Nanobody variants against 3-isopropylmalate dehydratase small subunit 1

The target is 3-isopropylmalate dehydratase small subunit 1, part of an enzyme of leucine biosynthesis. The site spans several helices and neighbouring loops, including the end of the chain.

Target sequence: MIRGRVWKFGDNISTDHIAPGRYFHLRNNLEELAKHVLEDAMEDFAKKVQKGDIIVAGKNFGLGSSREHAARIIKIAGVSCIVAKSFARIFYRNAINVGLPVIELKEVDEINQGDELEIDLENGVLKNLTTGKEYRFTPIPKFLLEILKEDGIVNYLKKHGSFPKV

Starting nanobody: QVQLVESGGGVVQPGRSLRLSCAASGFTDNFGPEGWYRQAPGKQRELVASIIEFVGITNYADSVKGRFTISRDNSKNTMYLQMNSLKPEDTAVYYCAKSDTRLTLDNADYWGQGTQVTVSS

Predicted starting complex, target first:
Amino acid sequence: MIRGRVWKFGDNISTDHIAPGRYFHLRNNLEELAKHVLEDAMEDFAKKVQKGDIIVAGKNFGLGSSREHAARIIKIAGVSCIVAKSFARIFYRNAINVGLPVIELKEVDEINQGDELEIDLENGVLKNLTTGKEYRFTPIPKFLLEILKEDGIVNYLKKHGSFPKV
Amino acid sequence: QVQLVESGGGVVQPGRSLRLSCAASGFTDNFGPEGWYRQAPGKQRELVASIIEFVGITNYADSVKGRFTISRDNSKNTMYLQMNSLKPEDTAVYYCAKSDTRLTLDNADYWGQGTQVTVSS
């Protein structure tokens, strides 16, 4: 069960918004790079985000390059989940691989900055505790949900390897 | 209903190549692991190659490493096994398979009908 406050963004948040190019020198120090996450889309975000907080965005979140660390620095900053109308495919994959939940929801326009959400990934239910509204979303496919439960693909492979199914 | 259909089996001489195809239908998504198993007469079924395309991972049994290549064409929803440098010990019925979460060394959730590969001089 995921619970956190909403940070609301618009459409077309690119990997350049998430990881600004002027910080390229920090590419090997992701803890430092995360202090600047989404700085060009919301100046105060990296300074004010708290562990468990939720990003809510419009369409095409994560468009641009295949940079894996874009998803990773969002997770390092403490974001528990991203909810968007749609995601760039490569970003969606990178998020799952680093253990960051991503949810497609059509009704994101009804969710506002500062709302508190409660999200049940397994059952595909999103509750807005601020408005009292409840939404359903397409559940994450079982394989991807298993990866998220292990906090990413690396941990999943370490735990599950090639052991026989029991 | 879900279906896996193999094709491309046959009889070939040692050292030659074959490409197996596995057409999938009826699955709601293609995120889970997929693979090829084989069963030779009198032997246990074994996992030969696997792919988790969405996360970019492939694995191979030691006996085929460097000779076989698994791949996937998402536009055709078809998985392939390119088998090069075939040996008589590769003779088996080859099955494509898919699981919701895991392929084990000898088992999967969904199976094709199998296609015979025979390598003989």

All structures and outcomes here come from computation, with nothing measured at the bench. Each variant is built on and compared with the best design so far, called the reference. Swaps are always in the binder, and numbering is sequential along each chain.

The starting design is our first reference. Its G32, in CDR1, grazes target F143, while F54, in CDR2, lies against target Y92, R93 and L144. Do G32P and F54K confer improved recognition of the target?

Result: No, predicted recognition is far worse. No reliable pose emerges. Proline may constrain the loop, or lysine may suit that partly oily, partly positive patch poorly.

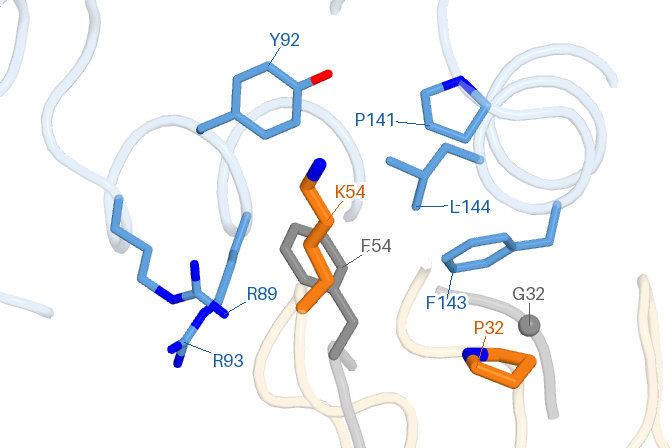
G32P and F54K, with old side chains gray and new ones orange, near target Y92, R93, F143 and L144 in blue. Only one of the repeated predictions is pictured each time, with dashes for its possible hydrogen bonds; only those that persist from model to model count as bonds in the text.

Binder F31, in CDR1, rests on target P141 and L144, sharing that leucine with F54. If we swap in F31N and F54I, does the binder hold on any differently?

Result: Yes, its predicted hold is far weaker. The binder cannot be placed with confidence. Removing both rings plausibly costs hydrophobic packing, though we cannot apportion the blame.

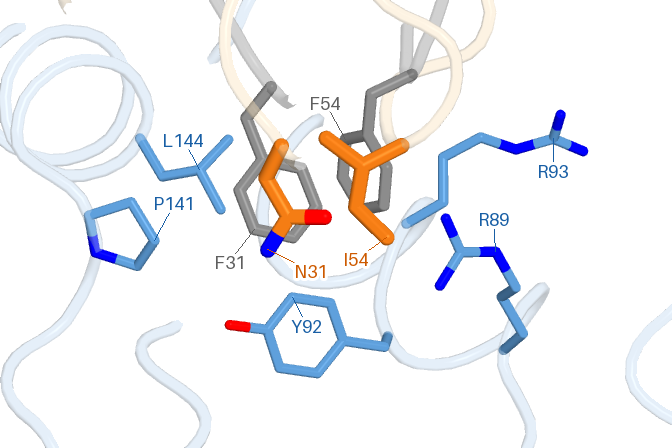
F31N and F54I beside target Y92, R93, P141 and L144.

Now pair F31Y, at the ring touching target P141 and L144, with S50Y, at a CDR2 serine lacking any steady contact. Would this variant outcompete the reference?

Result: Yes, it is predicted to win by a wide margin, and it becomes the reference. Y31 keeps its partners and adds target F143. Y50 meets target S162 and F163, hydrogen bonding to the S162 backbone. Binder A61 also gains F163, and binder L103 a backbone hydrogen bond to S162. Engaging the target's terminal loop probably helps, but either swap could contribute.

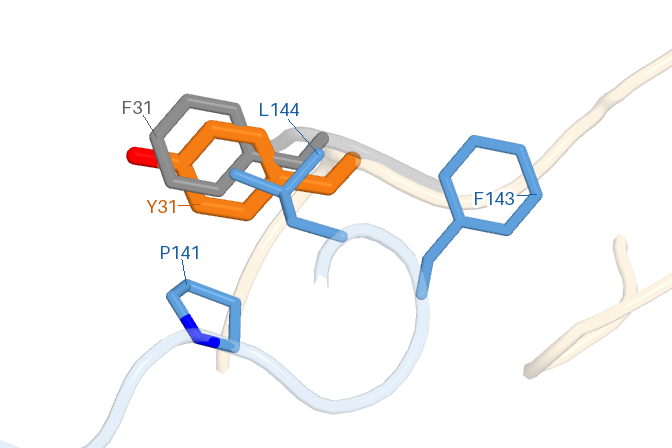
F31Y with target P141, F143 and L144.

In CDR3, R102 hydrogen bonds to target H160. Does R102Y improve recognition?

Result: No, modelled recognition worsens. Tyrosine leans on H160 without the hydrogen bond. That loss probably outweighs a new contact between binder L105 and target P164.

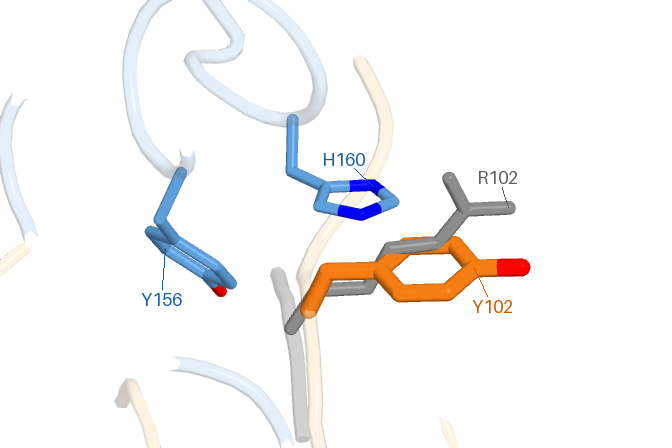
R102Y near target Y156 and H160.

Binder Y31 covers target P141, F143 and L144, and L103, in CDR3, has its backbone bond to target S162. With Y31F and L103V, does the hold change?

Result: Yes, it is predicted to weaken greatly. There is no trustworthy pose to inspect. The missing hydroxyl might matter, or branched valine might reshape CDR3.

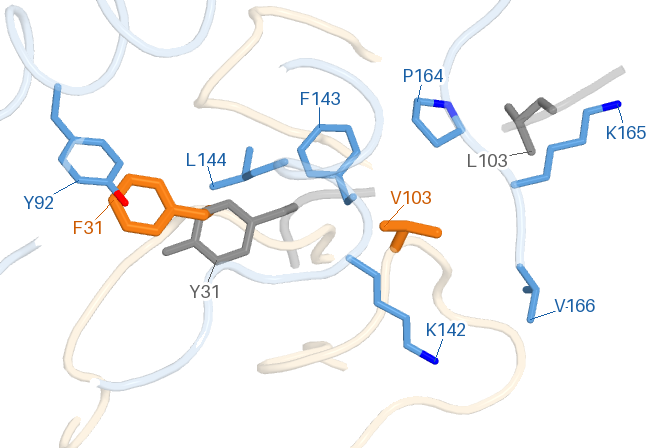
Y31F and L103V with target F143, L144, P164 and V166.

Also in CDR3, T101 touches target K142 and E146 and makes a backbone hydrogen bond to Y156, while L105 touches target S162 and F163. Would a variant with T101V and L105A outcompete the reference?

Result: Plausibly not; they are predicted to be evenly matched, so the reference stays. V101 keeps the packing but loses the bond, and A105 meets target P164 and K165. Binder L103 loses its bond too, while Y50 gains one to the target's G161 backbone. Gains and losses may cancel.

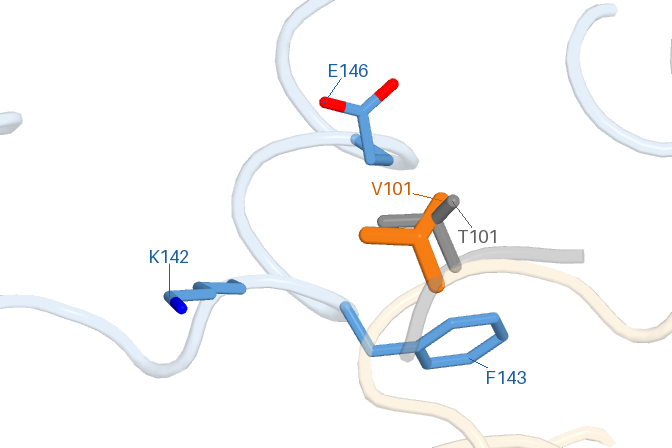
T101V beside target K142, F143 and E146.

Back in CDR1, Y31 and P33 both contact target F143. Do Y31F and P33I confer better recognition?

Result: No, computed recognition falls sharply. The pose is too uncertain to read. Proline may help shape this loop, but its removal is confounded with the loss of the tyrosine hydroxyl.

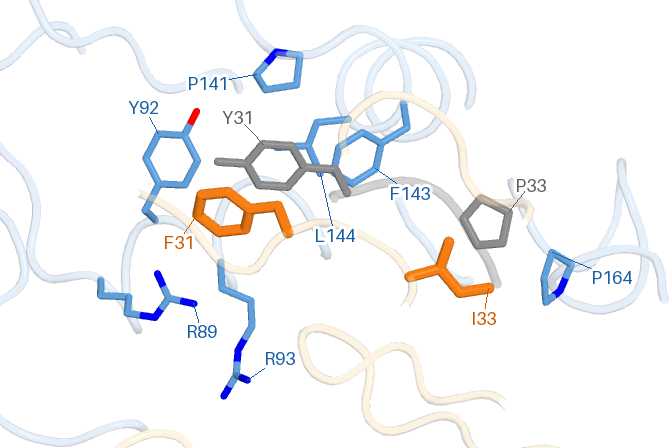
Y31F and P33I near target P141, F143 and L144.

N59, in CDR2, sits against target F163, and D100, in CDR3, forms a salt bridge with target K142. If we swap in N59F and D100W, does the binder grip differently?

Result: Yes, its predicted grip loosens. F59 lies on target G161 and S162, and W100 touches K142 without pairing with its charge. The backbone bonds from binder T101 and L103 also vanish. Lost polar contacts are a likely cause.

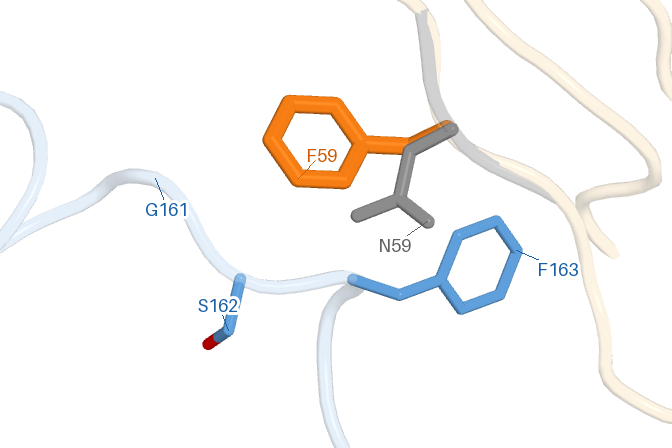
N59F with target G161, S162 and F163, the old binder overlaid on the new pose.

I52, in CDR2, shares target F143 with binder Y31. Would a variant carrying Y31F and I52W beat the reference?

Result: No, it is expected to lose heavily. No dependable pose is found, and tryptophan may be too bulky here. Y31F keeps appearing in large losses, yet always in company, so its own cost is unknown.

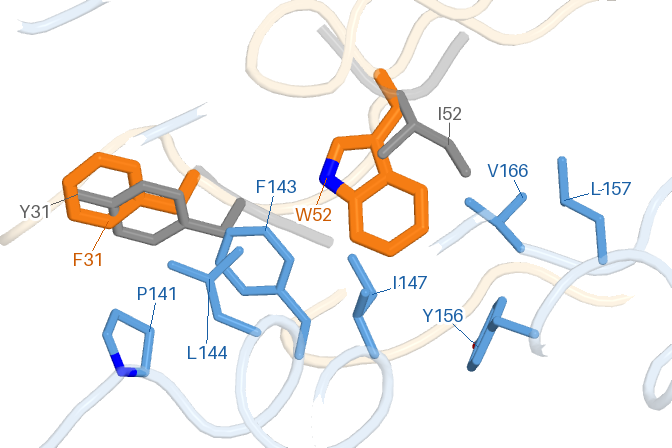
Y31F and I52W among target F143, L144, I147 and Y156.

Binder Y50 engages target S162 and F163, and R102 bonds to target H160. Do Y50S and R102Y improve recognition?

Result: No, predicted recognition is much worse. The pose shifts, leaving S50 only brushing target F163, and Y102 only brushing target Y156 and H160. Since R102Y alone costs less, tyrosine at binder position 50 probably offers something serine cannot.

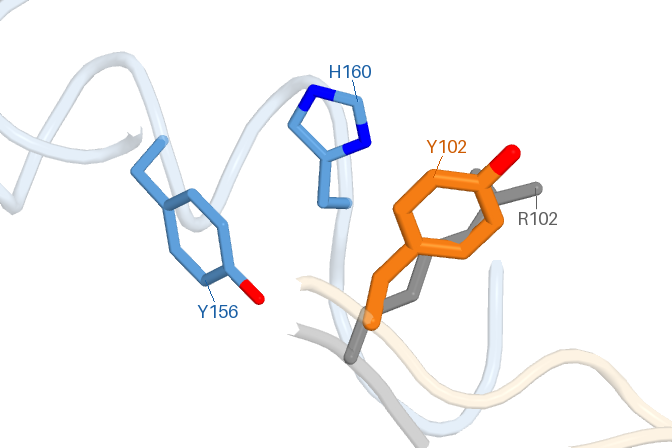
R102Y alongside target Y156 and H160.

Take Y50 again, on target S162 and F163, together with F54, on target Y92, R93, I96 and L144. With Y50Q and F54M, does the binder hold on differently?

Result: Yes, it is predicted to hold on better, and this becomes the reference. In a shifted pose, M54 makes a backbone hydrogen bond to target R93 and contacts R93, F143, L144 and I147. Binder V55 gains target F143 and I147, and framework L47 gains target P164, although binder T101 and L103 lose their backbone bonds. Q50 merely skims target S162 and P164, so the benefit may come from the new seating.

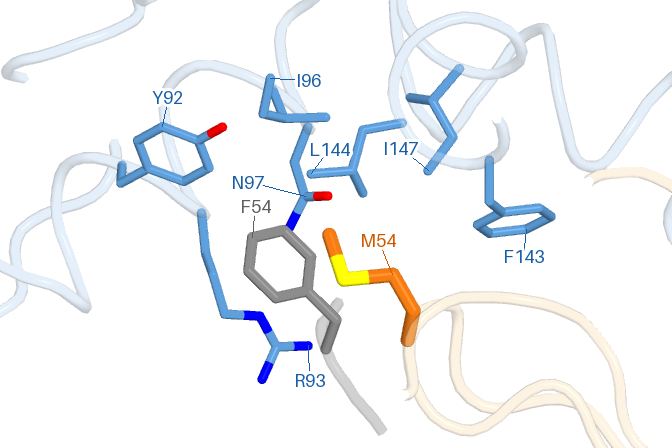
F54M amid target R93, I96, F143, L144 and I147.

Binder N59 now hydrogen bonds to the backbone of target G161 and touches F163. Would the N59W variant outcompete the reference?

Result: No, it is predicted to lose by a long way. Tryptophan reaches target F163 and P164 but gives up the bond, and binder Y31 and M54 both lose target F143. As the N59F variant also suggests, a small polar residue seems to fit better than a ring.

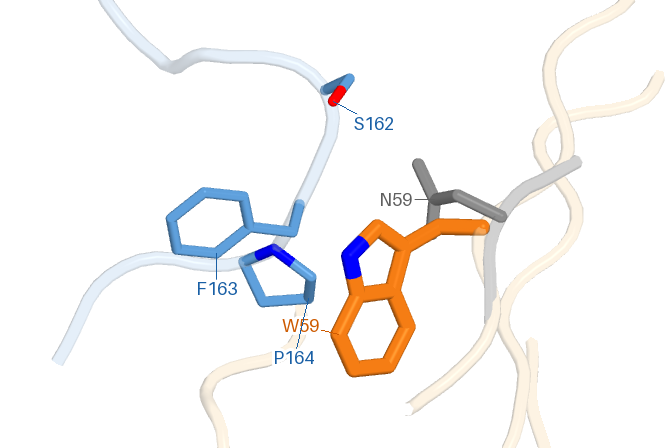
N59W with target S162, F163 and P164, the old binder superimposed on the new pose.

Binder M54 lies among target R93, F143, L144 and I147. Does M54F confer improved recognition?

Result: Yes, modelled recognition improves, giving a new reference. Phenylalanine keeps those contacts and the backbone bond and adds target I96, probably filling the patch more fully. Notice that this design differs from the earlier Y50 reference only by Y50Q, so the evidence favors glutamine there.

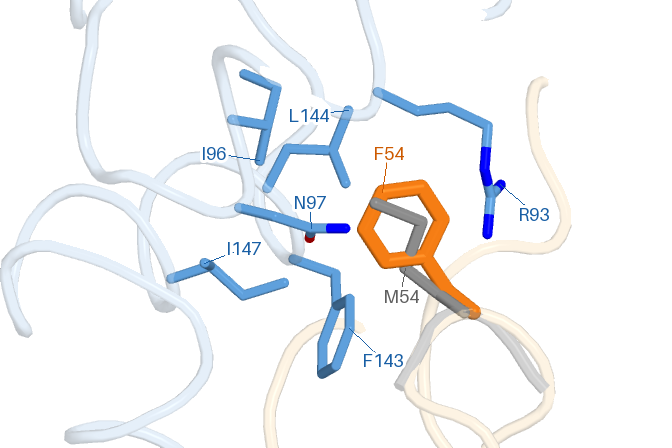
M54F among target R93, I96, F143, L144 and I147.

I57, in CDR2, rests against target G161. If we swap in I57L, does the hold change?

Result: Not really; the predicted hold is about the same, and I57 stays. Leucine also touches G161, suggesting that a similar aliphatic side chain serves equally well.

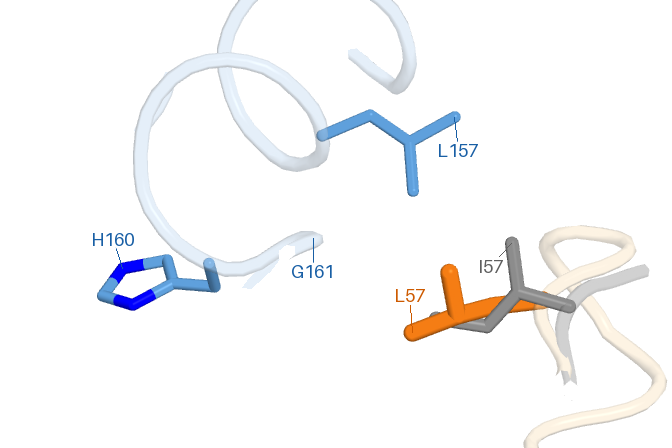
I57L near target L157, H160 and G161.

With F54 in the patch around target I96 and L144, and I57 on target G161, would a variant with F54E and I57G outcompete the reference?

Result: No, it is expected to fall far behind. E54 retains only target F143, G57 has no lasting contact, and binder V55 loses F143. A charge probably suits the oily patch poorly, and glycine has no side chain to pack.

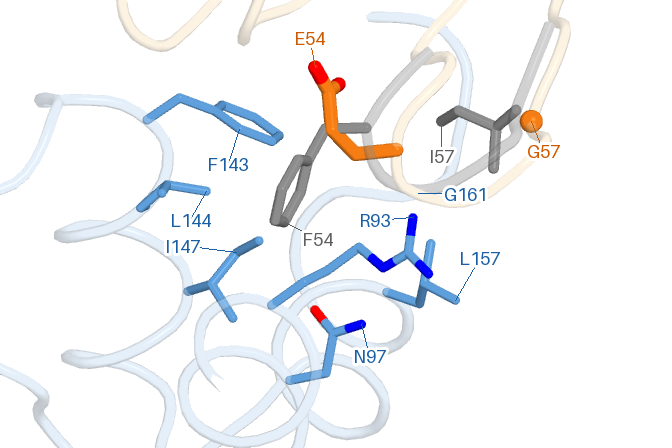
F54E and I57G with target R93, F143, L144 and G161.

Binder T101 still touches target K142 and E146. Does T101V, on its own, improve recognition?

Result: No; computed recognition is essentially unaffected, and the reference is kept. Valine holds E146 and lets go of K142, while binder I57 picks up target L157. The threonine hydroxyl appears dispensable.

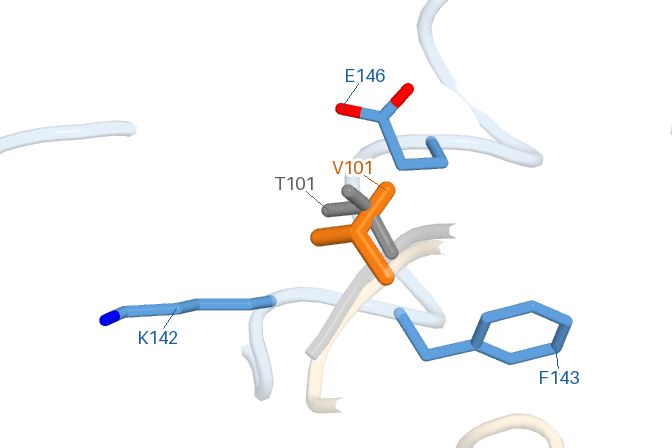
T101V next to target K142, F143 and E146.

V55, in CDR2, nestles against target F143, I153, Y156 and L157, and T101 against target K142 and E146. With V55F and T101I, does the binder hold on any differently?

Result: Yes, its predicted hold weakens. F55 spreads onto target R93, I96, N97, L144 and I147, while I101 keeps its neighbours and gains a backbone bond to target Y156. However, binder F54 loses target I96 and F143. The adjacent rings may compete for one patch, though T101I could share the blame.

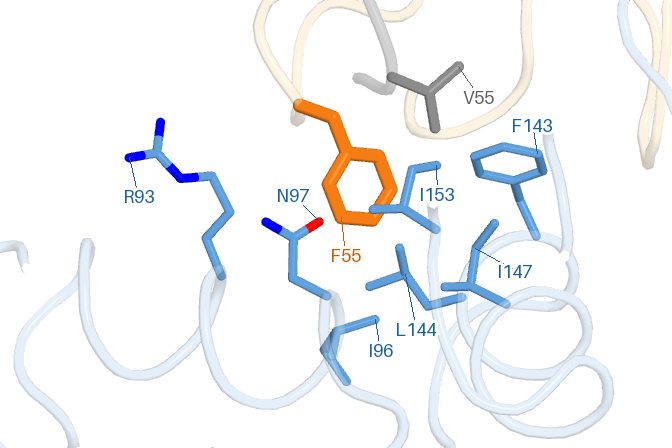
V55F amid target R93, I96, N97, F143, I147 and I153.

The best design overall is the reference left by M54F. It differs from the start by F31Y and S50Q and is predicted to bind far better.

Final sequence: QVQLVESGGGVVQPGRSLRLSCAASGFTDNYGPEGWYRQAPGKQRELVAQIIEFVGITNYADSVKGRFTISRDNSKNTMYLQMNSLKPEDTAVYYCAKSDTRLTLDNADYWGQGTQVTVSS

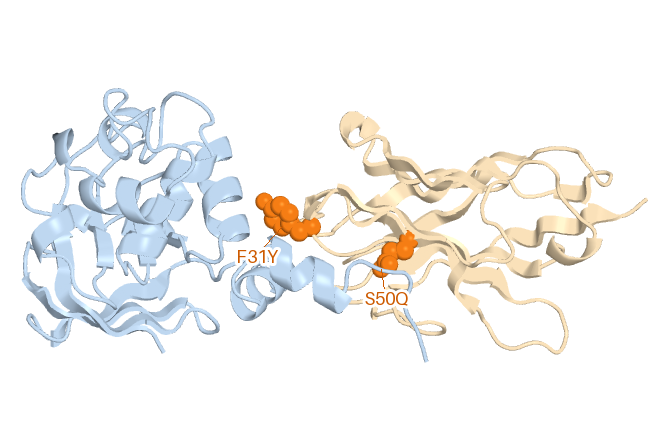
The whole final complex, target pale blue and binder pale orange, with side chains that differ from the start as orange spheres.

So what does this target want? The predictions favor hydrophobic cover for its surface around I96, F143 and L144: tyrosine at binder position 31 and phenylalanine at 54, supported by compact P33, I52 and V55. Toward the target's terminal loop, they favor glutamine at binder position 50, apparently for the pose it permits, and N59 bonded to the G161 backbone, with binder L47, A61 and L105 around target F163. In CDR3, they favor acidic D100 opposite target K142 and R102 hydrogen bonded to target H160.

Leucine at binder position 57 and valine at 101 look tolerated. The predictions disfavor aromatic rings in place of the polar residues at 59 and 102. On the less certain evidence of paired swaps, they also argue against charge at 54, extra bulk at 52, 55 or 100, and disturbing the binder's G32 and P33.